Antibody Fv variants against the N-terminal helices of importin-4

The surface covered by the binder lies at the N-terminal end of importin-4 (from Clupeocephala), where helices present acidic side chains beside shallow nonpolar patches. Importin-4 is a nuclear import receptor built from helical repeats.

Target sequence, importin-4: MTEELELILSQLTQPDNAVIQQATVQLKQAFKDPAIIPALCAVMSGSQNPQIRQSAAVMLRLRVKKHWKKINPNDRESLKTVVLQAFMQETEHTVQHSLSQLCAMMVKHETPDRWPDLLQLLNQATKSSNPHDRQVGLCC

Starting design, an antibody Fv with heavy and light variable domains: VH: EVQLQQSGPELVKPGASVKMSCKASGYNFNDGFMNWVKQSHGKSLEWIGRIVVQTGDPFYNQKFKGKATLTVDKSSRTAHMELRSLTSADSALYFCVRLGSLGGDDKAYWGQGTTVTVSS VL: DILLTQSPAILSVSPGERVSFSCRASQSILNLLHWYQQRTNGSPRLVIKYATTLESGIPSRFSGSGSGTDFTLSINSVESEDIADYYCQQSWSKPRTFGGGTKLEIK

Here is the predicted structure of the unmutated complex.
């Protein structure tokens, strides 16, 4: 459930070691569930807290790094769409940076020609009059 | 065996309040959320909100803010929903629902429902 | 709020026929779409979770497909016990929302 994951990620930011340890155990169990990937995507795209969106992007990047080939090909295509949309809509710089790292990790598993929408975005971003957009394009 | 046993039917007058209960058994009640769902005319399903059982932290669908109040009593393994300022639009079947947890038991458990009838 | 549109409102089929239920989301929800069965006077019962995963205890004649915005629940050989209302529900965002339902009737 997306709400459970959002709660777990919020608890990891607390200063209390007992809360962090309990949340870490819950997170470890959650990563055994194949629903973790769409739940991370939902939190990354929709949480009102930018720190939680950032955490979801980082966790998703770690999952992609270790388990990309275990993801169903249709789910990989859906994941590309969601990640690109989250990247386009994100306004917080720290979250944008984490999303760019996620994109870079996914590109390492795919040749750039298998993700044409990303190539189009990067080309448009490097030509943008907005300095932030140009920097985002270069970081990918 | 996981069970959610809801309180019996309620016949109430407009303007009154009603508080219904949902008693849980057969699983770790303190882990996760309790959800509440309204079913109007036996068809239309609406999510009212959910409560984090361990902390008592509720979240409401905007449509039900000010109408519904969710609480939980961990010692009796019971969740409650109170509906206030009842009107005929509140006449419905109300379910408590334990949805599966991420990484844990992923089954959904529904109570039998509590019928609320608001008579003029 | 994410709108789920189910069609048709009523499916009427003979025993042994294949039937398909449609659900469309107003935006992409990946595979965070779940299907419920509700028999007359019963509580909803989870049939398919995460668009395609059969819930334990549900007969293998039930299957789910789709991702993003278009989802399908299928029964490959309808039996009389399958007479029920069927609802889709999304868990992408709050508030959680349900489709309007599709009634399955057996001729």
């Amino acid at each position: 459930m997306t709400e459970e994951l959002e709660l777990i990620l919020s608890q990891l930011t607390q200063p209390d070691n007992a809360v962090i340890q309990q949340a870490t155990v819950q997170l470890k169990q959650a990563f055994k569930d194949p629903a973790i990937i769409p739940a991370l995507c939902a939190v990354m795209s929709g949480s009102q807290n930018p720190q939680i969106r950032q955490s979801a992007a980082v966790m998703l990047r770690l999952r992609v790094k270790k388990h990309w080939k275990k993801i169903n090909p249709n789910d990989r295509e859906s994941l590309k769409t969601v990640v690109l949309q989250a990247f386009m809509q994100e306004t917080e710089h720290t979250v944008q940076h984490s999303l760019s790292q996620l994109c870079a990790m996914m590109v390492k598993h795919e040749t750039p020609d298998r993700w044409p929408d990303l190539l189009q975005l990067l080309n448009q971003a490097t030509k943008s009059s907005n300095p932030h957009d140009r920097q985002v394009g270069l970081c990918c | 065996e996981v069970q959610l046993q809801q309180s019996g039917p309620e016949l109430v007058k407009p303007g009154a309040s009603v508080k219904m209960s949902c008693k849980a058994s057969g699983y770790n009640f303190n882990d996760g959320f309790m959800n509440w769902v309204k079913q109007s005319h036996g068809k239309s399903l609406e999510w009212i909100g959910r409560i984090v059982v361990q902390t008592g932290d509720p979240f409401y669908n905007q449509k039900f803010k000010g109408k519904a109040t969710l609480t939980v009593d961990k010692s009796s393994r019971t969740a409650h929903m109170e509906l206030r300022s009842l009107t005929s639009a509140d006449s419905a079947l109300y379910f408590c629902v334990r949805l599966g947890s991420l990484g844990g038991d992923d089954k959904a458990y529904w109570g039998q429902g509590t019928t609320v009838t608001v008579s003029s | 709020d994410i709108l789920l549109t189910q069609s048709p409102a009523i499916l009427s089929v003979s025993p042994g026929e294949r039937v398909s239920f449609s659900c469309r989301a107003s935006q992409s929800i990946l595979n965070l779409l779940h299907w419920y069965q509700q028999r007359t006077n019963g509580s909803p019962r989870l049939v398919i979770k995460y668009a395609t995963t059969l819930e334990s205890g549900i007969p293998s004649r039930f299957s789910g497909s789709g991702s993003g915005t278009d989802f399908t629940l299928s029964i490959n050989s309808v039996e009389s016990e399958d007479i029920a209302d069927y609802y889709c529900q999304q868990s992408w965002s709050k508030p959680r929302t349900f489709g309007g339902g599709t009634k399955l009737e057996i001729k």

Binder residues carry the prefix H: or L: for heavy or light chain, and residues without a prefix belong to importin-4. Numbers count sequentially along each chain and do not follow an antibody numbering scheme. All structures and outcomes below are model predictions, so real binding could behave differently.

In the starting model, Glu3 was the polar center of the site, with salt bridges to H:Arg50, L:Lys94 and L:Arg96. H:Phe33 lay over Glu3, Glu4 and Leu7, and H:Leu102 filled a hollow lined by Leu5, Ala30, Asp33, Ala35 and Ile36. On the light-chain side, L:Leu30 and L:Trp92 covered a patch that included Cys41 and Val82. Each variant was compared with the working design, which at first was the starting design.

1. Variant H:F33L/H:G100S joined an edit in CDR-H1 to one in CDR-H3. Predicted affinity was essentially unchanged, and the working design was kept. H:Phe33 had rested on Glu3, Glu4 and Leu7; H:Leu33 kept the two glutamates but not Leu7. H:Ser100, like the glycine before it, only grazed Met1 and Glu4. L:Arg96 gained a hydrogen bond to Thr2, while L:Ser67 lost one to Ser78. Leucine is smaller than phenylalanine but still nonpolar, which may be why the pair cost little.

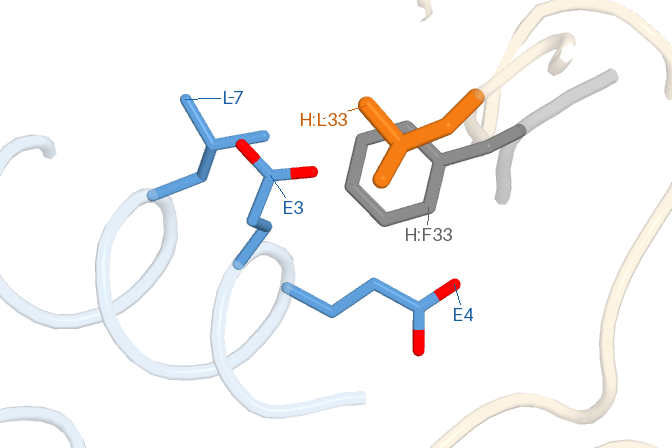
H:F33L beside Glu3, Glu4 and Leu7, with the old side chain in gray, the new one in orange and the target's residues in blue. Here and below, any dashes link polar atoms that lie close in one sampled model; the text follows the consensus of the predictions, so the two can differ.

2. Variant H:Q54G shortened a side chain in CDR-H2. It matched the working design in silico and was not carried forward. H:Gln54 had made only marginal contact with Gln22, and H:Gly54 made no lasting contact at all. Little was there to lose, which probably accounts for the level result.

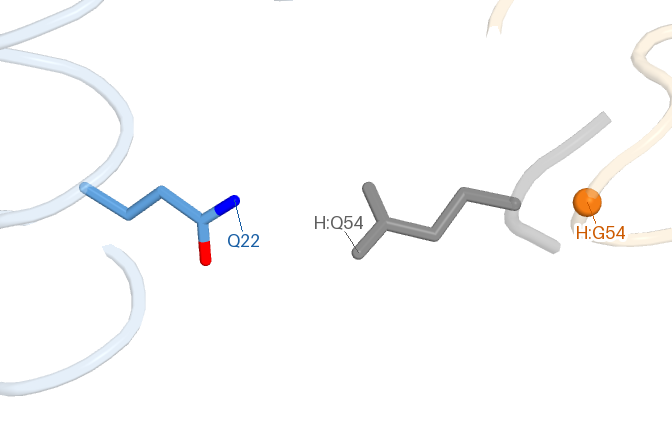
H:Q54G in CDR-H2, shown with Gln22.

3. Variant H:G103Y placed a large aromatic residue in CDR-H3. It was inferior by the score, so the working design stood. The backbone of H:Gly103 had hydrogen-bonded to Asp33. H:Tyr103 lost that bond and instead hydrogen-bonded to Gln26 and lay against it. Nearby, H:Leu102 gave up Ala35 and picked up Glu4. The likely problem was size: a bulky ring where the loop had none may have disturbed its neighbors by more than the new contacts repaid.

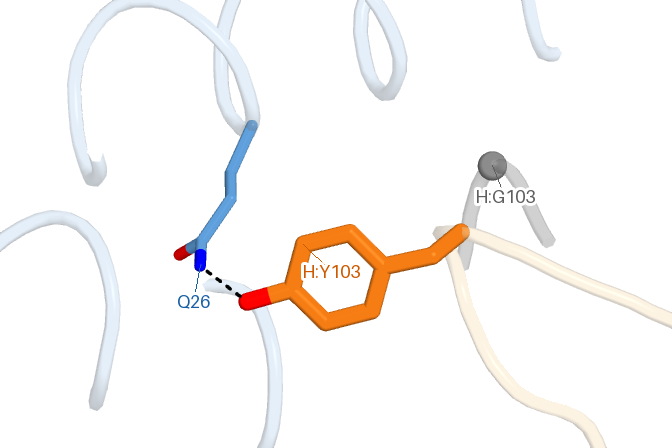
H:G103Y near Gln26, with the old binder laid onto the new pose.

4. Variant H:R50L removed a positive charge from CDR-H2. The edit is expected to reduce affinity, and it was not adopted. H:Arg50 had both lain against Glu3 and formed a salt bridge with it; H:Leu50 kept only the nonpolar contact. The model also lost the L:Lys94 salt bridge to Glu3, the L:Ser91 backbone hydrogen bond to Thr2 and the L:Ser67 hydrogen bond to Ser78. Leucine cannot answer the charge of Glu3, which probably explains at least part of the drop.

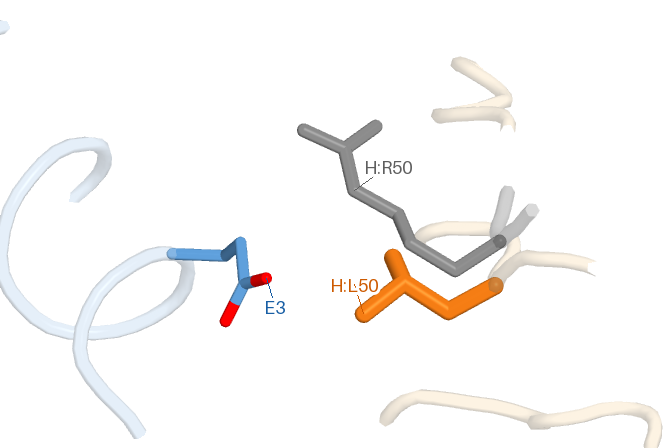
H:R50L facing Glu3.

5. Variant H:F33L/H:G103D paired the CDR-H1 leucine with an acidic residue in CDR-H3. It underperformed in silico by a wide margin and was dropped. The model gave no trustworthy placement for the complex, so the new contacts cannot be described. Before the change, H:Phe33 covered Glu3, Glu4 and Leu7, and the backbone of H:Gly103 bonded to Asp33. An aspartate near Asp33 would bring like charges together, a plausible cause, though the two edits were not tested apart here.

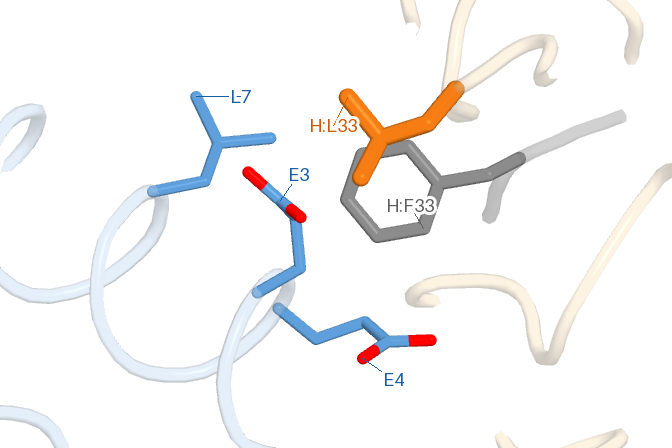
H:F33L from this double variant, with Glu3, Glu4 and Leu7.

6. Variant H:G32Y/H:G100T replaced two glycines, one in CDR-H1 and one in CDR-H3. Predicted affinity fell sharply, and the working design remained. H:Gly32 had made no lasting contact with the target, and H:Gly100 had only skimmed Met1 and Glu4. No reliable pose emerged for the variant. Added bulk in loops that sit close to the target is a reasonable suspect, but the pair does not show which edit did the harm.

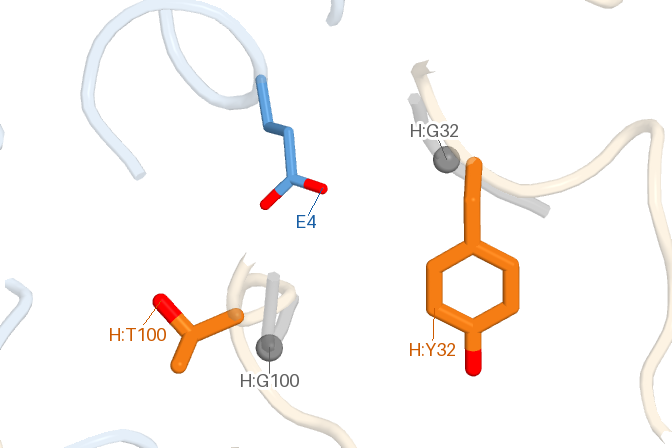
H:G32Y and H:G100T, shown with Glu4.

7. Variant L:R96Y exchanged a basic residue of CDR-L3 for an aromatic one. The score barely distinguished it from the working design, which was retained. L:Arg96 had formed a salt bridge with Glu3, whereas L:Tyr96 made only light contact with Met1 and Glu3. H:Arg50 and L:Lys94 also pair with Glu3, so the charge at position 96 may have been partly redundant.

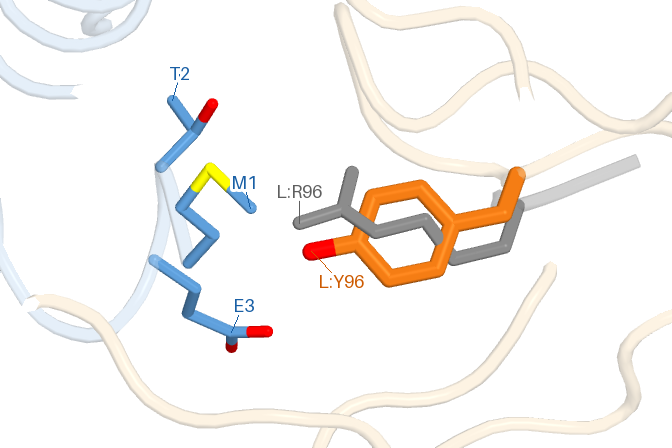
L:R96Y beside Met1, Thr2 and Glu3.

8. Variant L:K94H altered another basic position in CDR-L3. It was inferior by the score and was set aside. L:Lys94 had lain along Glu3 and formed a salt bridge with it; L:His94 still touched Glu3 and made a hydrogen bond, but the salt bridge was gone. The L:Ser67 bond to Ser78 disappeared as well. Histidine is often uncharged near neutral pH, so it is probably a weaker partner for a glutamate than lysine.

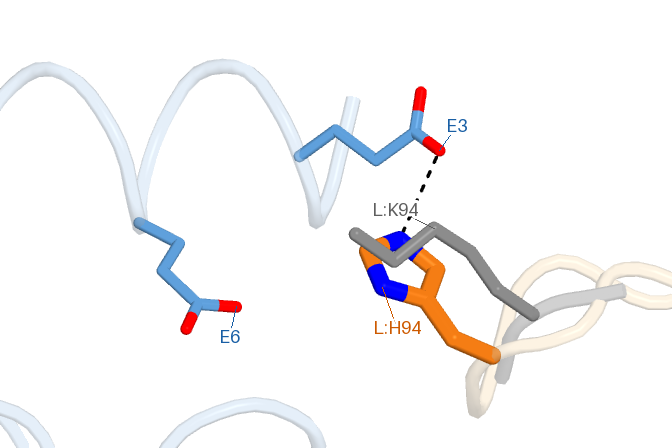
L:K94H with Glu3 and Glu6.

9. Variant L:Y50M swapped an aromatic side chain in CDR-L2 for a flexible nonpolar one. It outperformed the working design in silico and replaced it, so L:Met50 was carried forward. Both the old and the new residue rested on Ala35, and no other contact was recorded as changing. The contacts therefore do not explain the gain; a slimmer, fully nonpolar side chain may simply suit the surface around a small alanine better.

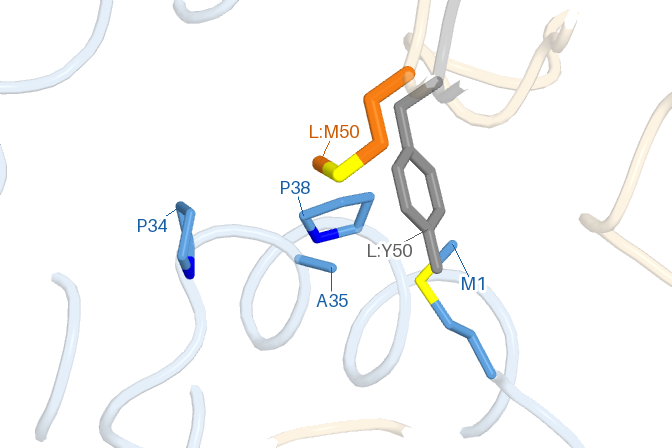
L:Y50M over Met1, Pro34, Ala35 and Pro38.

10. Variant L:L30E introduced a negative charge into CDR-L1. Affinity is expected to be greatly reduced, and the working design with L:Met50 was kept. L:Leu30 had filled a patch formed by Pro38, Cys41, Ser78 and Val82. With glutamate there, the model no longer placed the binder dependably. A charged group is costly to bury against a largely nonpolar surface, which likely underlies the loss.

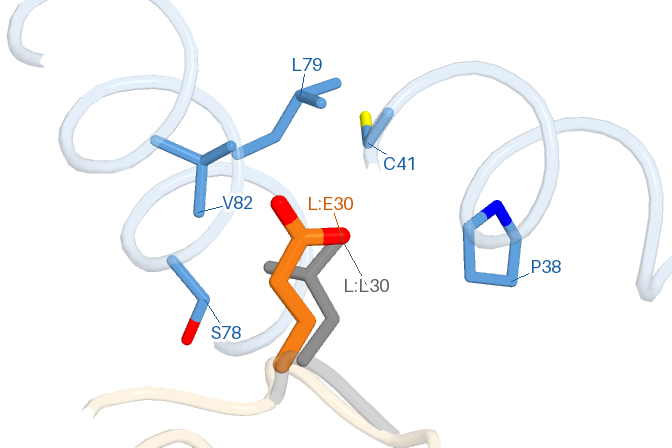
L:L30E laid onto the earlier design's pose, near Pro38, Cys41, Ser78, Leu79 and Val82.

11. Variant L:R96E reversed the charge at the CDR-L3 position where tyrosine had been tried. It fell far below the working design by the score and was rejected. L:Arg96 had paired with Glu3; for L:Glu96 no dependable pose was found. Repulsion between two glutamates is the probable reason. It also fits the earlier result, since tyrosine gave up the attraction without adding a like charge.

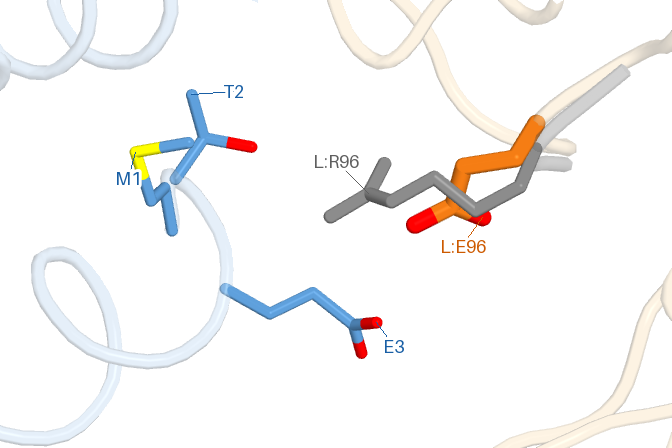
L:R96E laid onto the earlier design's pose, with Met1, Thr2 and Glu3.

12. Variant H:F33Y added a hydroxyl group to the aromatic residue of CDR-H1. Predicted affinity fell, and H:Phe33 was retained. H:Tyr33 formed hydrogen bonds to the backbone of Glu3 and Glu4 and still lay against both, but its contact with Leu7 was lost, as was that of H:Leu102 with Met1. The losing of Leu7 alone is a poor explanation, because H:Leu33 in the first variant also lost it at no clear cost. The added polarity may be what this spot disfavors.

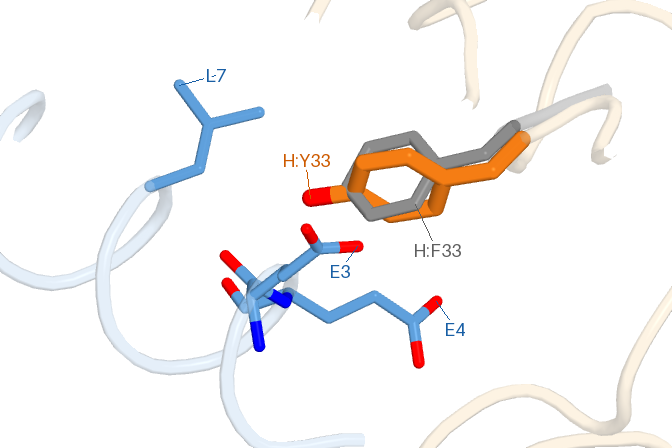
H:F33Y with Glu3, Glu4 and Leu7.

13. Variant H:S101L put a larger nonpolar residue into CDR-H3. It was much inferior by the score, and the working design stayed in place. H:Ser101 had made only slight contact with Glu4 and Asp33, and the leucine variant yielded no pose worth interpreting. A bulky, nonpolar side chain next to two acidic residues is a poor match in both size and polarity, which may account for the drop.

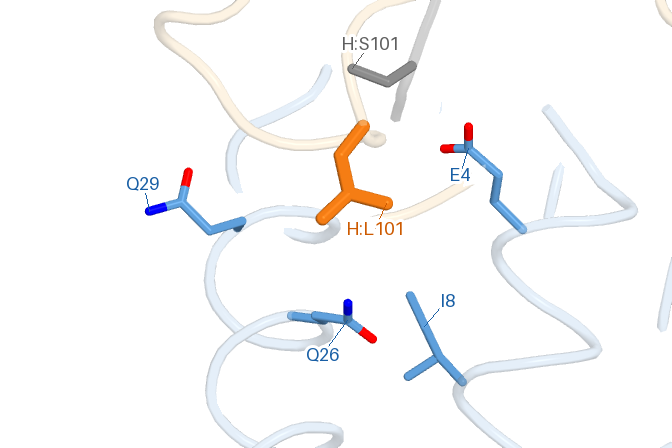
H:S101L near Glu4, Ile8, Gln26 and Gln29.

14. Variant L:S91D put an acidic residue into CDR-L3. The edit is expected to enhance affinity, and L:Asp91 joined L:Met50 in the working design. The backbone of residue 91 kept its hydrogen bond to Thr2, and the new side chain added one to the backbone of Met1. The L:Ser67 bond to Ser78 was lost, evidently without canceling the gain. The extra polar contact is the likeliest source of the improvement.

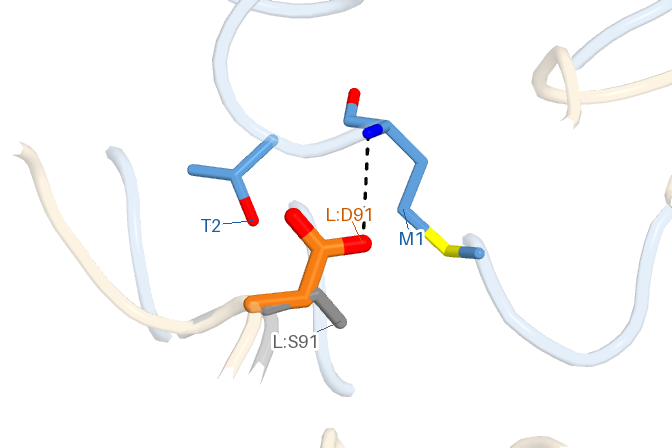
L:S91D beside Met1 and Thr2.

15. Variant L:L30Q/L:N31M changed two neighbors in CDR-L1. It underperformed by a large margin in silico and was discarded. L:Gln30 traded the patch of Pro38, Cys41, Ser78 and Val82 for a hydrogen bond to Ser45, while L:Met31 settled on Pro38 and Ser78, where L:Asn31 had only brushed Pro38. L:Leu32 moved from Pro38 to Thr2 and Ala42, L:Trp92 lost Cys41, and H:Leu102 lost its backbone bond to Glu4. H:Asp31 gained a hydrogen bond to Gln22. A polar side chain at position 30 probably fits the nonpolar patch poorly, though the paired edits leave the blame shared.

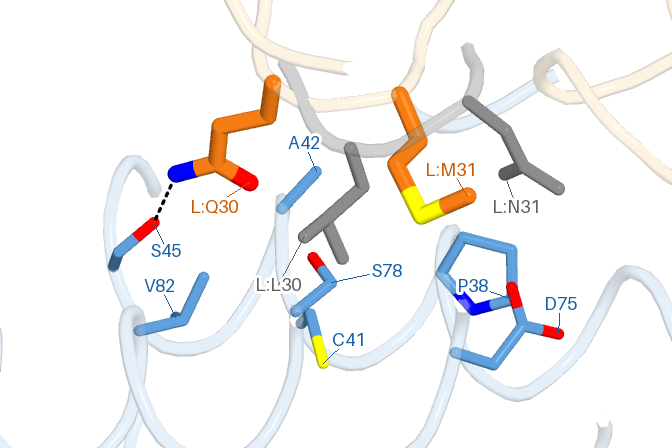
L:L30Q and L:N31M around Pro38, Cys41, Ala42, Ser45, Asp75, Ser78 and Val82.

16. Variant H:D31I/H:F33L made two nonpolar substitutions in CDR-H1. It was superior by the score, and both edits entered the working design. H:Asp31 had held no lasting contact, whereas H:Ile31 rested on Gln22. H:Leu33 covered Glu3, Glu4 and Leu7, just as phenylalanine had. Elsewhere, H:Gln54 gained a hydrogen bond to Gln11, L:Asp91 a further one to Thr2, and L:Leu32 a contact with Thr2, while H:Leu102 lost its backbone bond to Glu4. Exchanging an idle charge for a nonpolar contact may have helped, but the pair was not separated.

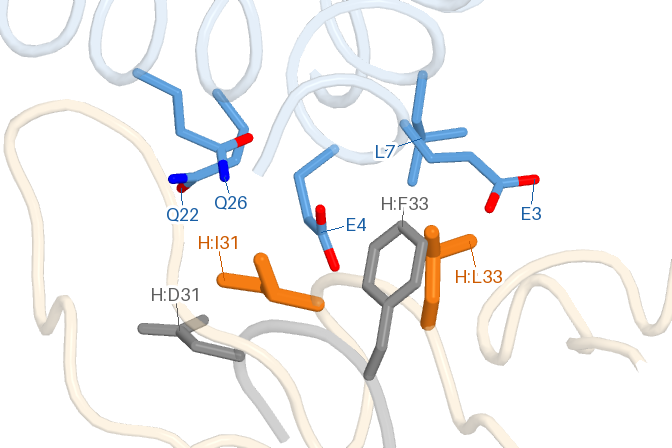
H:D31I and H:F33L with Glu3, Glu4, Leu7, Gln22 and Gln26.

The overall best was this last working design, which carries H:D31I, H:F33L, L:Y50M and L:S91D. Its predicted affinity was far above that of the starting design.

Final design: VH: EVQLQQSGPELVKPGASVKMSCKASGYNFNIGLMNWVKQSHGKSLEWIGRIVVQTGDPFYNQKFKGKATLTVDKSSRTAHMELRSLTSADSALYFCVRLGSLGGDDKAYWGQGTTVTVSS VL: DILLTQSPAILSVSPGERVSFSCRASQSILNLLHWYQQRTNGSPRLVIKMATTLESGIPSRFSGSGSGTDFTLSINSVESEDIADYYCQQDWSKPRTFGGGTKLEIK

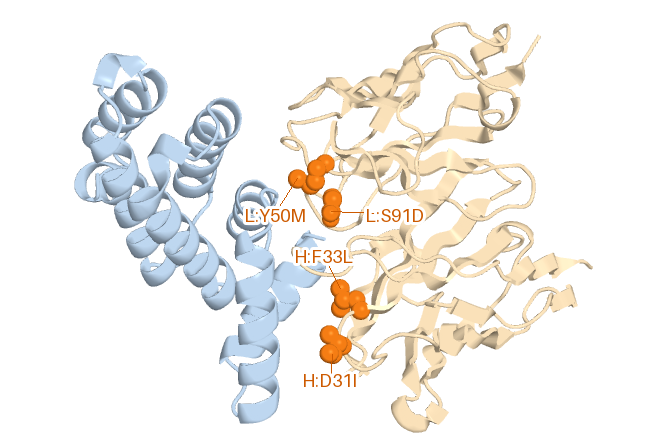
The whole final complex, with importin-4 in pale blue, the binder in pale orange and the side chains that differ from the start as orange spheres.

What this target wants from a binder, as far as the predictions show, is positive charge around Glu3. They favor arginine at H:50 and lysine at L:94, which also reaches Glu6 in the final model. Position L:96 is more forgiving: neutral tyrosine was tolerated, but glutamate was not.

The nonpolar patches call for matching side chains. Leucine at L:30 suits the surface of Pro38, Cys41, Ser78 and Val82, where glutamate failed and glutamine failed alongside a second edit. Methionine is favored at L:50, near Ala35. At H:33, leucine was acceptable in two of its three pairings and phenylalanine served well, while tyrosine's hydroxyl did not help. Isoleucine at H:31 is promising but was tested only together with H:F33L.

At L:91, aspartate is favored because it can bond to the backbone of Met1 while the loop keeps its own bond to Thr2. In CDR-H3, the predictions favor keeping glycine at H:103 and serine at H:101, and they warn against bulk there, and probably against acid near Asp33. Above all, they advise against negative charge facing Glu3 or buried in the nonpolar patch.